Mutational analysis of a minibinder against a DUF2019 domain-containing protein

The target is a DUF2019 domain-containing protein from Bacillaceae, possibly one domain of the full protein.

Target sequence: MQKDTSKLIDEFIKNAVVQGEATLEGNYKKGNNAANKLIKIIDNMKRDINLAEKMIDKLIESNEPNVKIWACSVALDIDYKFKEAEQILEHITNSPELGILSLSAEMVLENHKGEKTT

The site is largely helical. It combines nonpolar residues (Ile39, Trp70, Ile100, Leu103, Met107), polar ones (Gln19, Thr23, Asn32, Asn36, Asn111) and acidic ones (Asp43, Glu106, Glu110, Glu115). The starting binder has 70 residues, forming three helices and a C-terminal loop.

Starting sequence: SEEEREAKEAAEAFAEALRRGASREELARLARRVLRKIRRLEELGDEEGVERVQEKLSKLGLRSFPFFYR

Backbone model:
Amino acid sequence: MQKDTSKLIDEFIKNAVVQGEATLEGNYKKGNNAANKLIKIIDNMKRDINLAEKMIDKLIESNEPNVKIWACSVALDIDYKFKEAEQILEHITNSPELGILSLSAEMVLENHKGEKTT
Amino acid sequence: SEEEREAKEAAEAFAEALRRGASREELARLARRVLRKIRRLEELGDEEGVERVQEKLSKLGLRSFPFFYR
Repeated sequence: MQKDTSKLIDEFIKNAVVQGEATLEGNYKKGNNAANKLIKIIDNMKRDINLAEKMIDKLIESNEPNVKIWACSVALDIDYKFKEAEQILEHITNSPELGILSLSAEMVLENHKGEKTT
Repeated sequence: SEEEREAKEAAEAFAEALRRGASREELARLARRVLRKIRRLEELGDEEGVERVQEKLSKLGLRSFPFFYR
């Protein structure tokens, strides 16, 4: 059933926003908790590629940089909208005003290139 | 194992640099070191070592960075 997709998108966004804010505050426990909830959603997406593609389509349009970073990381992992995900991450990488999030995007790209050297 | 110990030390260094407000360049260098050590453990087939390093990252709050999650 498709009725949970919108709910999962909302939860993804909520937790990505919370995680980003917690990291800036140095609240490791709160950030870690939000990340764990995100990871559970991502594990579900990796088991159900149709769900993942629907979610990624919406999530990459978010105005929240940290939402885009997490969504693009999944997109690269499952090879869906790969070029679009790279362009989004490159834009964030080149946005120094985003602070630690700029680094996060850079490292997602770099780590993925290391896996796909050929 | 030596590789596991080095990976945990790299993770601790990244967490400390993050708390200290280190430069983007220093944070990137340390993040690359963590990833390199994890990849080395994977190449050695040390799955328990990788798992223990991931647990260390979680305790440090570093699973908040998507590039450490696999």

All structures and outcomes come from a structure prediction model, and no binding has been measured. Each mutant is made from and compared with the best design so far, called the reference. Mutated positions are always the binder's; other residues are the target's unless stated otherwise.

1. The first mutant changes arginine 24 to asparagine, serine 58 to asparagine, leucine 60 to tryptophan and glycine 61 to valine. Arg24 hydrogen-bonds to Thr93 and Ser102 and pairs with Glu106, Ser58 bonds to Asn32, and the other two graze Tyr28. The mutant ranks far worse. It cannot be placed reliably on the target; losing arginine's reach and charge may contribute.

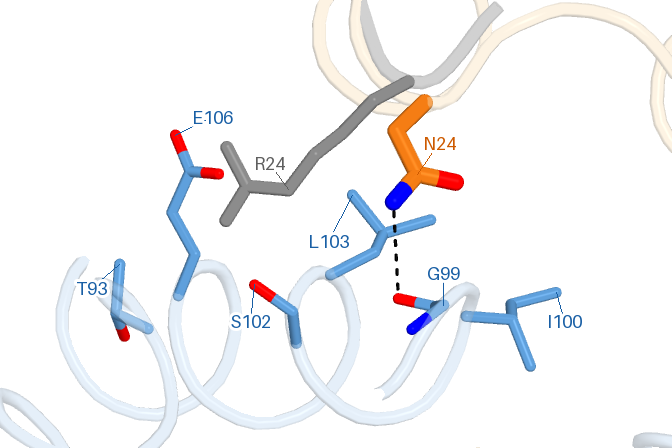
Arginine 24 to asparagine near Ser102 and Glu106, with the old side chain gray, the new one orange and target residues blue. The close-ups each come from a single predicted structure, whose polar contacts are dashed; the text counts only contacts that most of the models share.

2. Arginine 63 to phenylalanine is combined with serine 64 to isoleucine, proline 66 to valine and phenylalanine 67 to tyrosine. Arg63 makes only glancing contacts, Ser64 bonds to Gln19 and Gly31, Pro66 meets Trp70 and Val108, and Phe67 covers Ser104, Met107 and Val108. This is a poorer predicted binder. The pose shifts, with Phe63 against Tyr28 and Ile64 against Ile100, suggesting that new packing does not replace the lost hydrogen bonds.

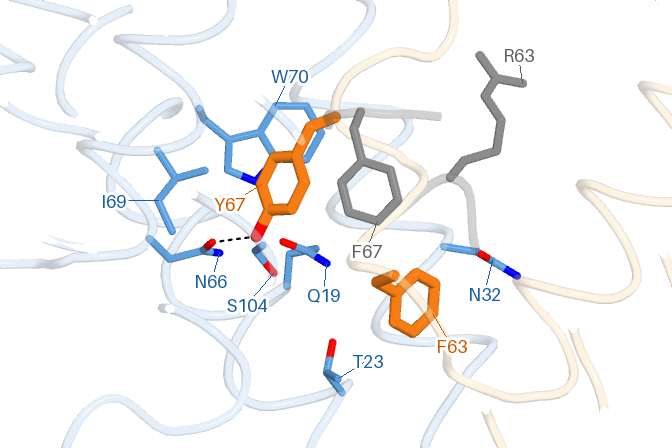
Phenylalanine 67 to tyrosine and arginine 63 to phenylalanine, with target Thr23, Asn32 and Trp70.

3. The mutations are leucine 18 to isoleucine, arginine 19 to serine, arginine 63 to tryptophan and phenylalanine 65 to glutamine. Leu18 and Phe65 rest against Ile100, while both arginines only brush the target. The mutant scores below the reference. Gln65 bonds to Thr23, but the other three make no lasting contact, so uncovering Ile100 is a plausible cost.

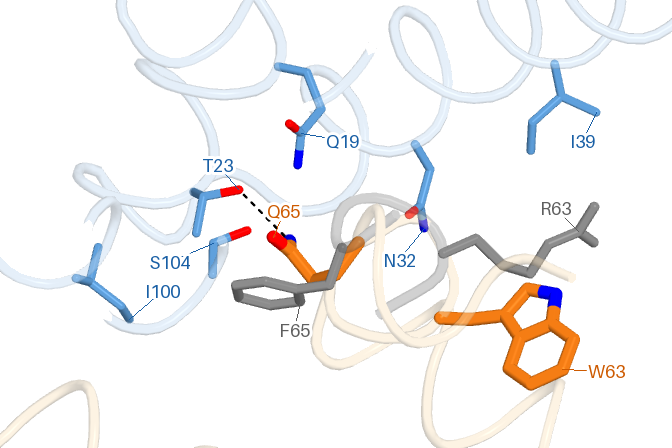
Phenylalanine 65 to glutamine and arginine 63 to tryptophan, with target Thr23, Asn32 and Ile100.

4. This mutant changes arginine 32 to methionine, proline 66 to aspartate and arginine 70 to leucine. Arg32 forms salt bridges with Glu106 and Glu110, Arg70 pairs with Glu115, and Pro66 lies against Trp70. The set is expected to hurt greatly. No dependable pose emerges, perhaps because the binder becomes more negative beside an acidic helix.

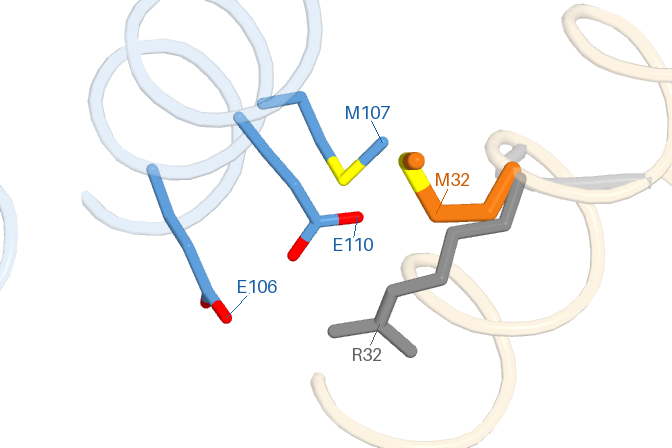
Arginine 32 to methionine, overlaid on the reference pose, with target Glu106, Met107 and Glu110.

5. Proline 66 to tyrosine and phenylalanine 67 to valine alter the residues covering Trp70, Met107 and Val108. The mutant ranks worse. Tyr66 reaches Ile42, Trp70 and Ser73, while Val67 touches Val108 and Asn111. Valine may be too short, as it gives up Ser104 and Met107.

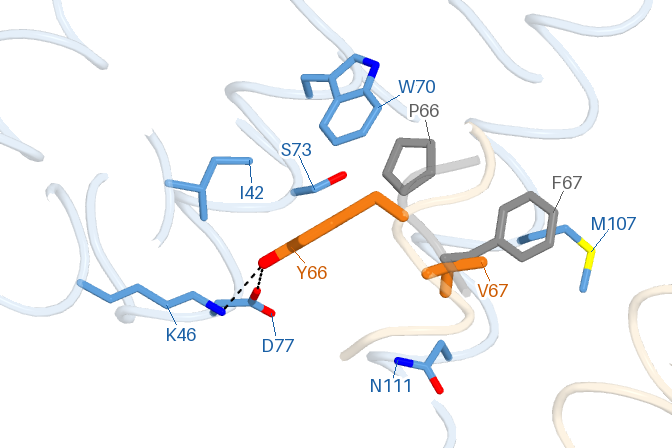
Proline 66 to tyrosine and phenylalanine 67 to valine, with target Ile42, Trp70 and Met107.

6. Leucine 27 to asparagine accompanies tyrosine 69 to phenylalanine. Leu27 contacts Leu103, and Tyr69 lies on Ile39 and bonds to Asp43. Predicted binding is poorer. Asn27 only skims Leu103 and Phe69 has no stable contact, suggesting that the tyrosine hydroxyl helps hold the ring in place.

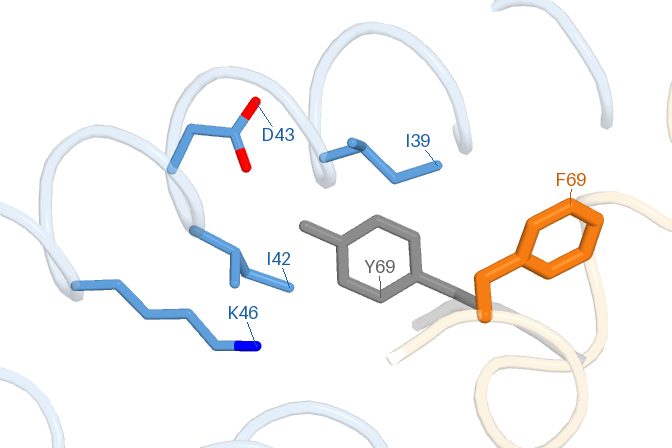
Tyrosine 69 to phenylalanine, with target Ile39, Ile42 and Asp43.

7. Serine 58 to glutamate and serine 64 to glutamine replace residues bonded to Asn32 and to Gln19 and Gly31, respectively. The mutant ranks better and becomes the reference. Glu58 bonds to Asn36, while Gln64 keeps Gln19 and adds bonds to Thr23 and the Tyr28 backbone. Longer polar side chains apparently reach more partners, though neither mutation is tested alone.

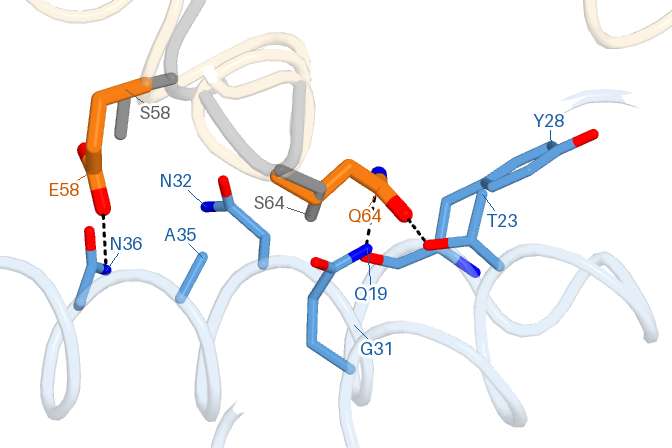
Serine 64 to glutamine and serine 58 to glutamate, with target Thr23, Tyr28 and Asn36.

8. The mutations are arginine 63 to glutamate, phenylalanine 65 to isoleucine and tyrosine 69 to phenylalanine. Arg63 now contacts Asn32 and Ile39, Phe65 meets Thr23 and Ile100, and Tyr69 bonds to Asp43. The result scores far below the reference. Its placement is uncertain; removing the Tyr69 hydroxyl again may be one cause.

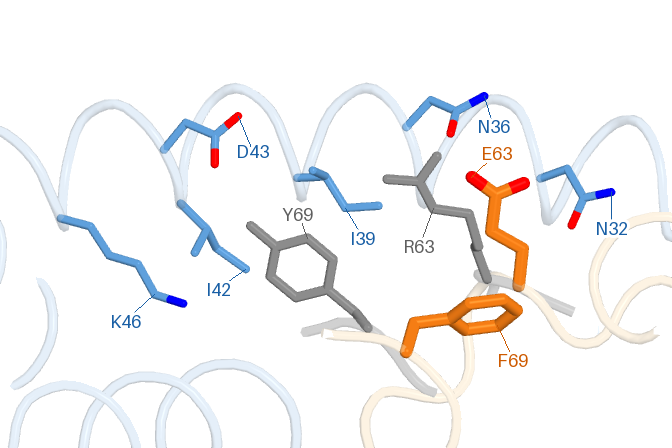
Arginine 63 to glutamate and tyrosine 69 to phenylalanine, with target Asn32, Ile39 and Asp43.

9. Leucine 35 to asparagine, glutamate 58 to aspartate and phenylalanine 65 to lysine alter contacts with Asn111, Asn36 and Ile100, respectively. Together they are expected to hurt. Asn35 bonds to Asn111, but Asp58 scarcely reaches Asn32, and Lys65 moves to Ile39 and Trp70. Binder Gln64 loses its bonds to Gln19 and Tyr28, suggesting a disturbed loop.

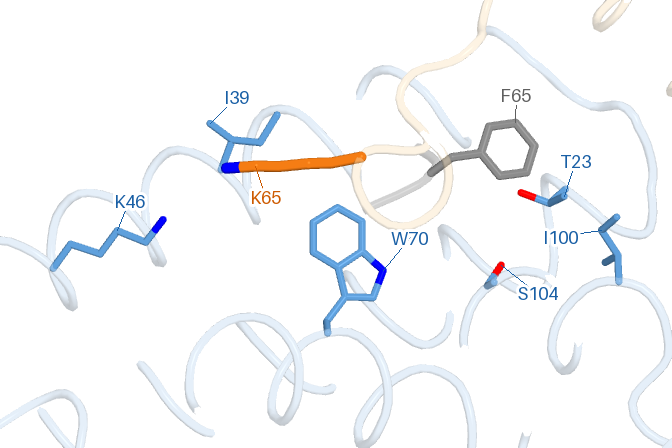
Phenylalanine 65 to lysine, with target Ile39, Trp70 and Ile100.

10. Glutamate 58 to phenylalanine joins leucine 62 to phenylalanine and arginine 63 to leucine. Glu58 and Arg63 bond to Asn32 through their backbones, and Leu62 grazes it. The mutant ranks far worse. Phe58 meets Asn32 and Asn36 and Phe62 meets Tyr28, but Leu63 disengages. Hydrophobic side chains probably suit this amide-rich patch poorly.

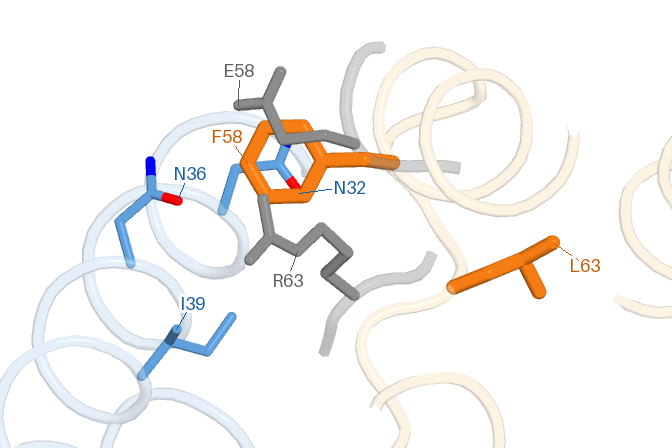
Glutamate 58 to phenylalanine and arginine 63 to leucine, with target Asn32, Asn36 and Ile39.

11. This mutant changes leucine 35 to phenylalanine, glutamate 42 to lysine, glutamate 43 to arginine and arginine 63 to asparagine. Leu35 touches Asn111, Arg63 touches Asn32 and Ile39, and neither glutamate has a regular partner. It is a better predicted binder, and all four mutations are kept. Phe35 adds Met107, Lys42 pairs with Glu115, Arg43 brushes Thr118 and Asn63 bonds to Asn36, as binder Glu58 loses its bonds. Packing, complementary charge and hydrogen bonding may all contribute.

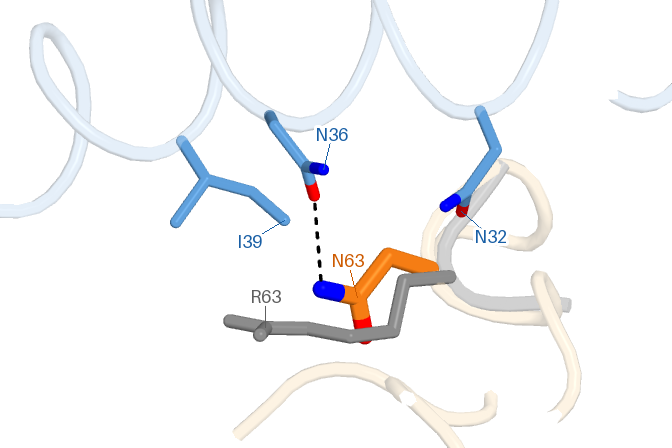
Arginine 63 to asparagine, with target Asn32, Asn36 and Ile39.

12. Glutamate 47 to leucine and phenylalanine 68 to leucine affect residues without lasting target contacts. The mutant scores far below the reference. Neither leucine engages the target, and although some contacts change elsewhere, they do not clearly explain so large a drop.

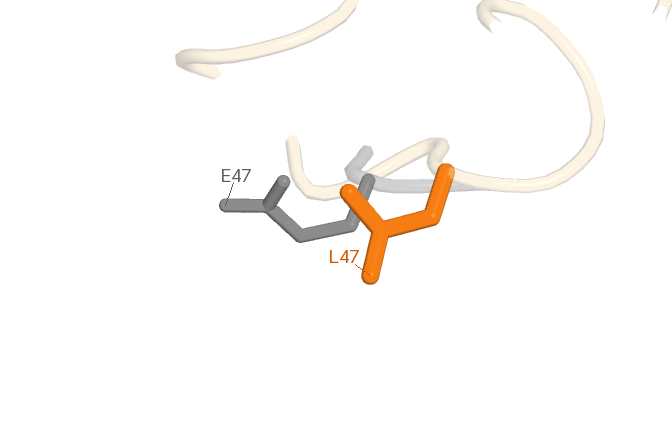
Glutamate 47 to leucine, with no target residue close enough to draw.

13. Glutamine 54 to tyrosine, leucine 57 to isoleucine and lysine 59 to glutamate affect third-helix residues that also lack lasting contacts. This mutant scores above the reference and replaces it. The new residues remain unengaged, while binder Tyr69 gains Lys46. The contacts leave the improvement largely unexplained.

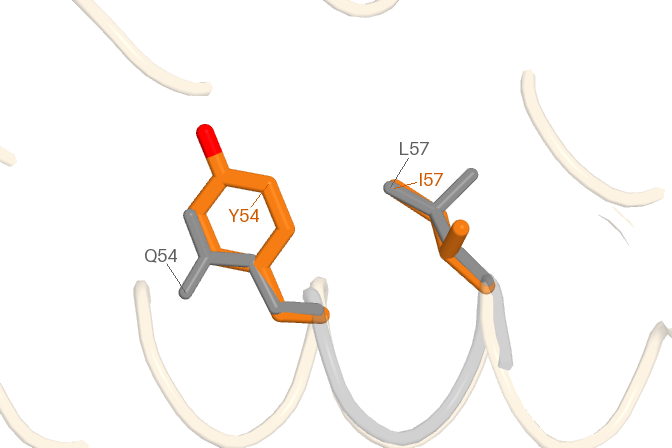
Glutamine 54 to tyrosine and leucine 57 to isoleucine, with no target residue close enough to draw.

14. The mutations are arginine 24 to glutamate, alanine 28 to lysine, phenylalanine 65 to tyrosine and phenylalanine 67 to leucine. Arg24 pairs with Glu106, Ala28 and Phe67 touch Met107, and Phe65 touches Thr23 and Ile100. This is a much poorer predicted binder. The model finds no convincing pose; repulsion between binder Glu24 and target Glu106 is one possible factor.

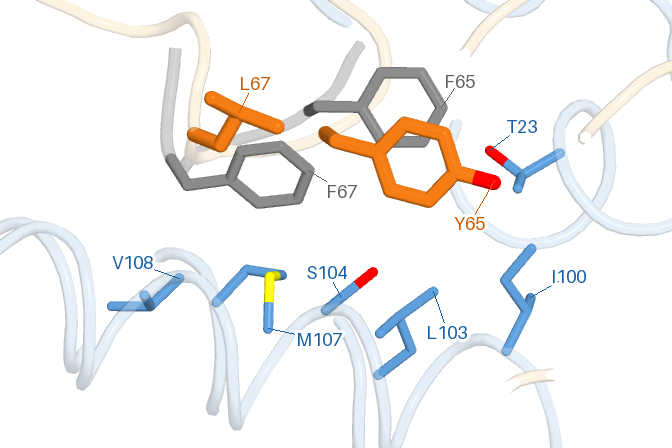
Phenylalanine 67 to leucine and phenylalanine 65 to tyrosine, with target Ile100, Met107 and Val108.

15. Glutamine 64 to asparagine is paired with proline 66 to glutamate. Gln64 bonds to Gln19, Thr23 and Tyr28, and Pro66 sits against Trp70, Ser104 and Val108. The pair ranks far worse. Asn64 hardly reaches its partners, and Glu66 bonds to Ser73 instead. The shorter amide and the loss of nonpolar packing may both matter.

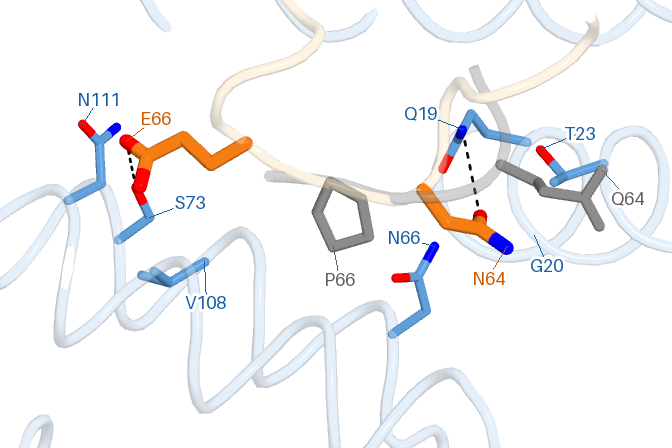
Glutamine 64 to asparagine and proline 66 to glutamate, with the old binder overlaid on the new pose near target Gln19, Thr23 and Ser73.

16. Phenylalanine 35 to leucine comes with asparagine 63 to glutamine and glutamine 64 to arginine. Phe35 covers Met107 and Asn111, Asn63 bonds to Asn32 and Asn36, and Gln64 to Gln19, Thr23 and Tyr28. These mutations are expected to hurt substantially. Leu35 loses Met107, Gln63 loses Asn32, and Arg64 bonds only to Gln19, suggesting that this polar patch is sensitive to side-chain length.

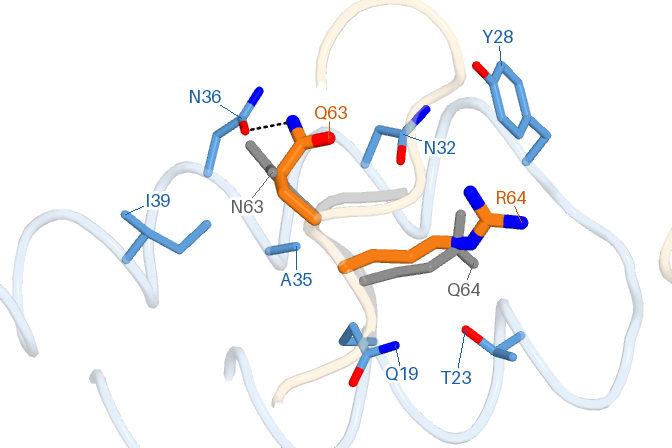
Glutamine 64 to arginine and asparagine 63 to glutamine, with target Gln19, Tyr28 and Asn36.

17. This mutant changes alanine 28 to leucine, asparagine 63 to aspartate, glutamine 64 to serine and tyrosine 69 to tryptophan. Ala28 touches Met107, the two amides bond around Thr23 and Asn32, and Tyr69 contacts Ile39, Ile42, Asp43 and Lys46. It scores far below the reference. Leu28 adds Leu103 and Glu106, but Asp63 and Ser64 make no side-chain bonds to the target and Trp69 keeps only Ile39. The loop's losses probably outweigh the added packing.

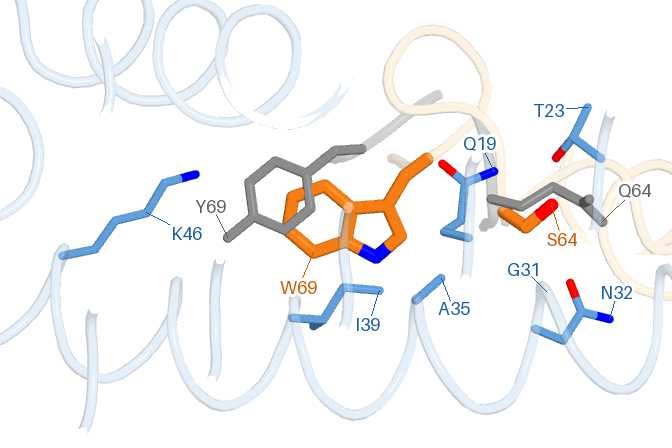
Glutamine 64 to serine and tyrosine 69 to tryptophan, with target Gln19, Asn32 and Ile39.

18. The mutations are arginine 19 to aspartate, arginine 24 to tyrosine, glycine 61 to serine and glutamine 64 to phenylalanine. Binder Arg19 and Gln64 contact Tyr28, Arg24 holds Ser102 and Glu106, and Gly61 grazes Asn32. Predicted binding is far poorer. Asp19 disengages, Tyr24 moves to Gly99 and Ile100, Ser61 changes little, and Phe64 rests on Tyr28 and Asn32. Lost polar bonds at positions 24 and 64 are a likely cost.

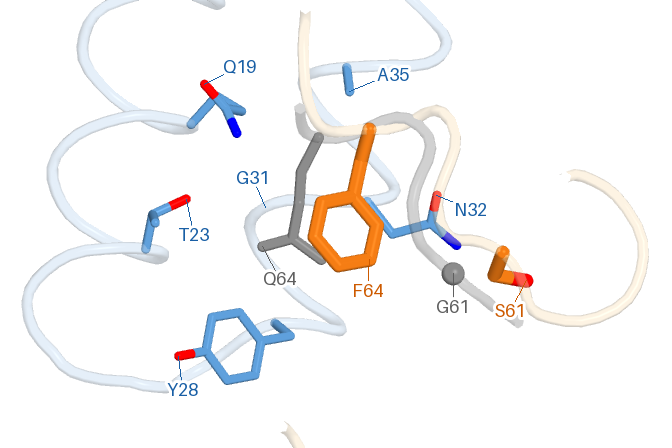
Glutamine 64 to phenylalanine and glycine 61 to serine, with target Gln19, Tyr28 and Asn32.

19. Arginine 24 to serine joins phenylalanine 35 to tyrosine and arginine 39 to isoleucine. Arg24 pairs with Glu106, Phe35 covers Met107, and Arg39 bonds to Asn111 and lies along Gly114, Glu115 and Thr118. The mutant ranks far worse. Tyr35 adds bonds to Glu110 and Asn111, but these apparently cannot offset the near-total loss of contact at binder positions 24 and 39.

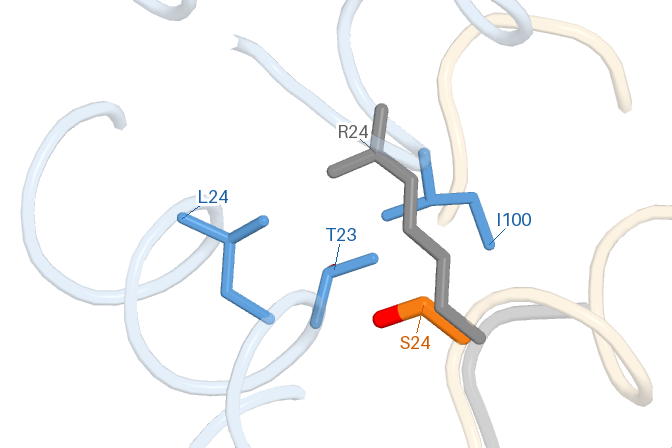
Arginine 24 to serine, with the old binder overlaid on the new pose near target Thr23, Leu24 and Ile100.

The best design is mutant 13, which also carries the mutations of mutants 7 and 11. It ranks far better than the start, and its interface is predicted with confidence.

Final sequence: SEEEREAKEAAEAFAEALRRGASREELARLARRVFRKIRRLKRLGDEEGVERVYEKIEELGLNQFPFFYR

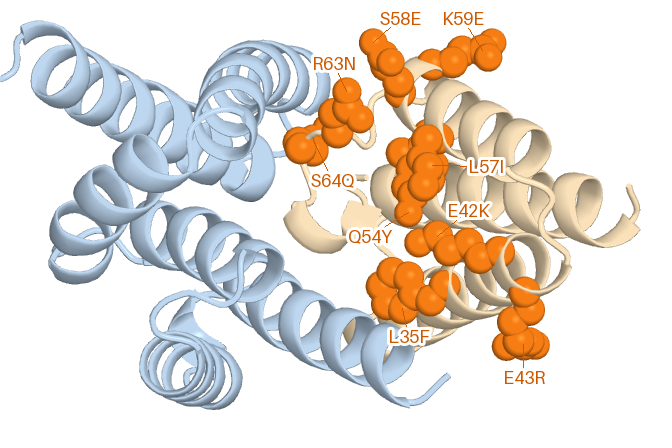
The final complex, with the target pale blue, the binder pale orange and side chains that differ from the start as orange spheres.

The predictions favor a binder that engages this target mainly through its second helix and C-terminal loop, although individual roles are inferred from combined mutations. On the helix, they favor long basic side chains: binder Arg24, Arg32, Arg39 and Lys42 face the target's acidic stretch from Glu106 to Glu115. Between them, the binder's nonpolar Leu27, Ala28, Ala31 and Phe35 cover target Leu103 and Met107.

In the loop, they favor amides of matching length, with binder Asn63 at target Asn32 and Asn36, and binder Gln64 at target Gln19, Thr23 and Tyr28. The binder's Phe65, Pro66 and Phe67 supply nonpolar rings for target Ile100, Trp70 and Val108, and its Tyr69 offers a ring to Ile39 and a hydroxyl to Asp43. The predictions disfavor removing the helix's contacting arginines, placing acids at positions 24, 63 or 66, making positions 63 or 64 hydrophobic, and replacing those loop rings, even with similar side chains.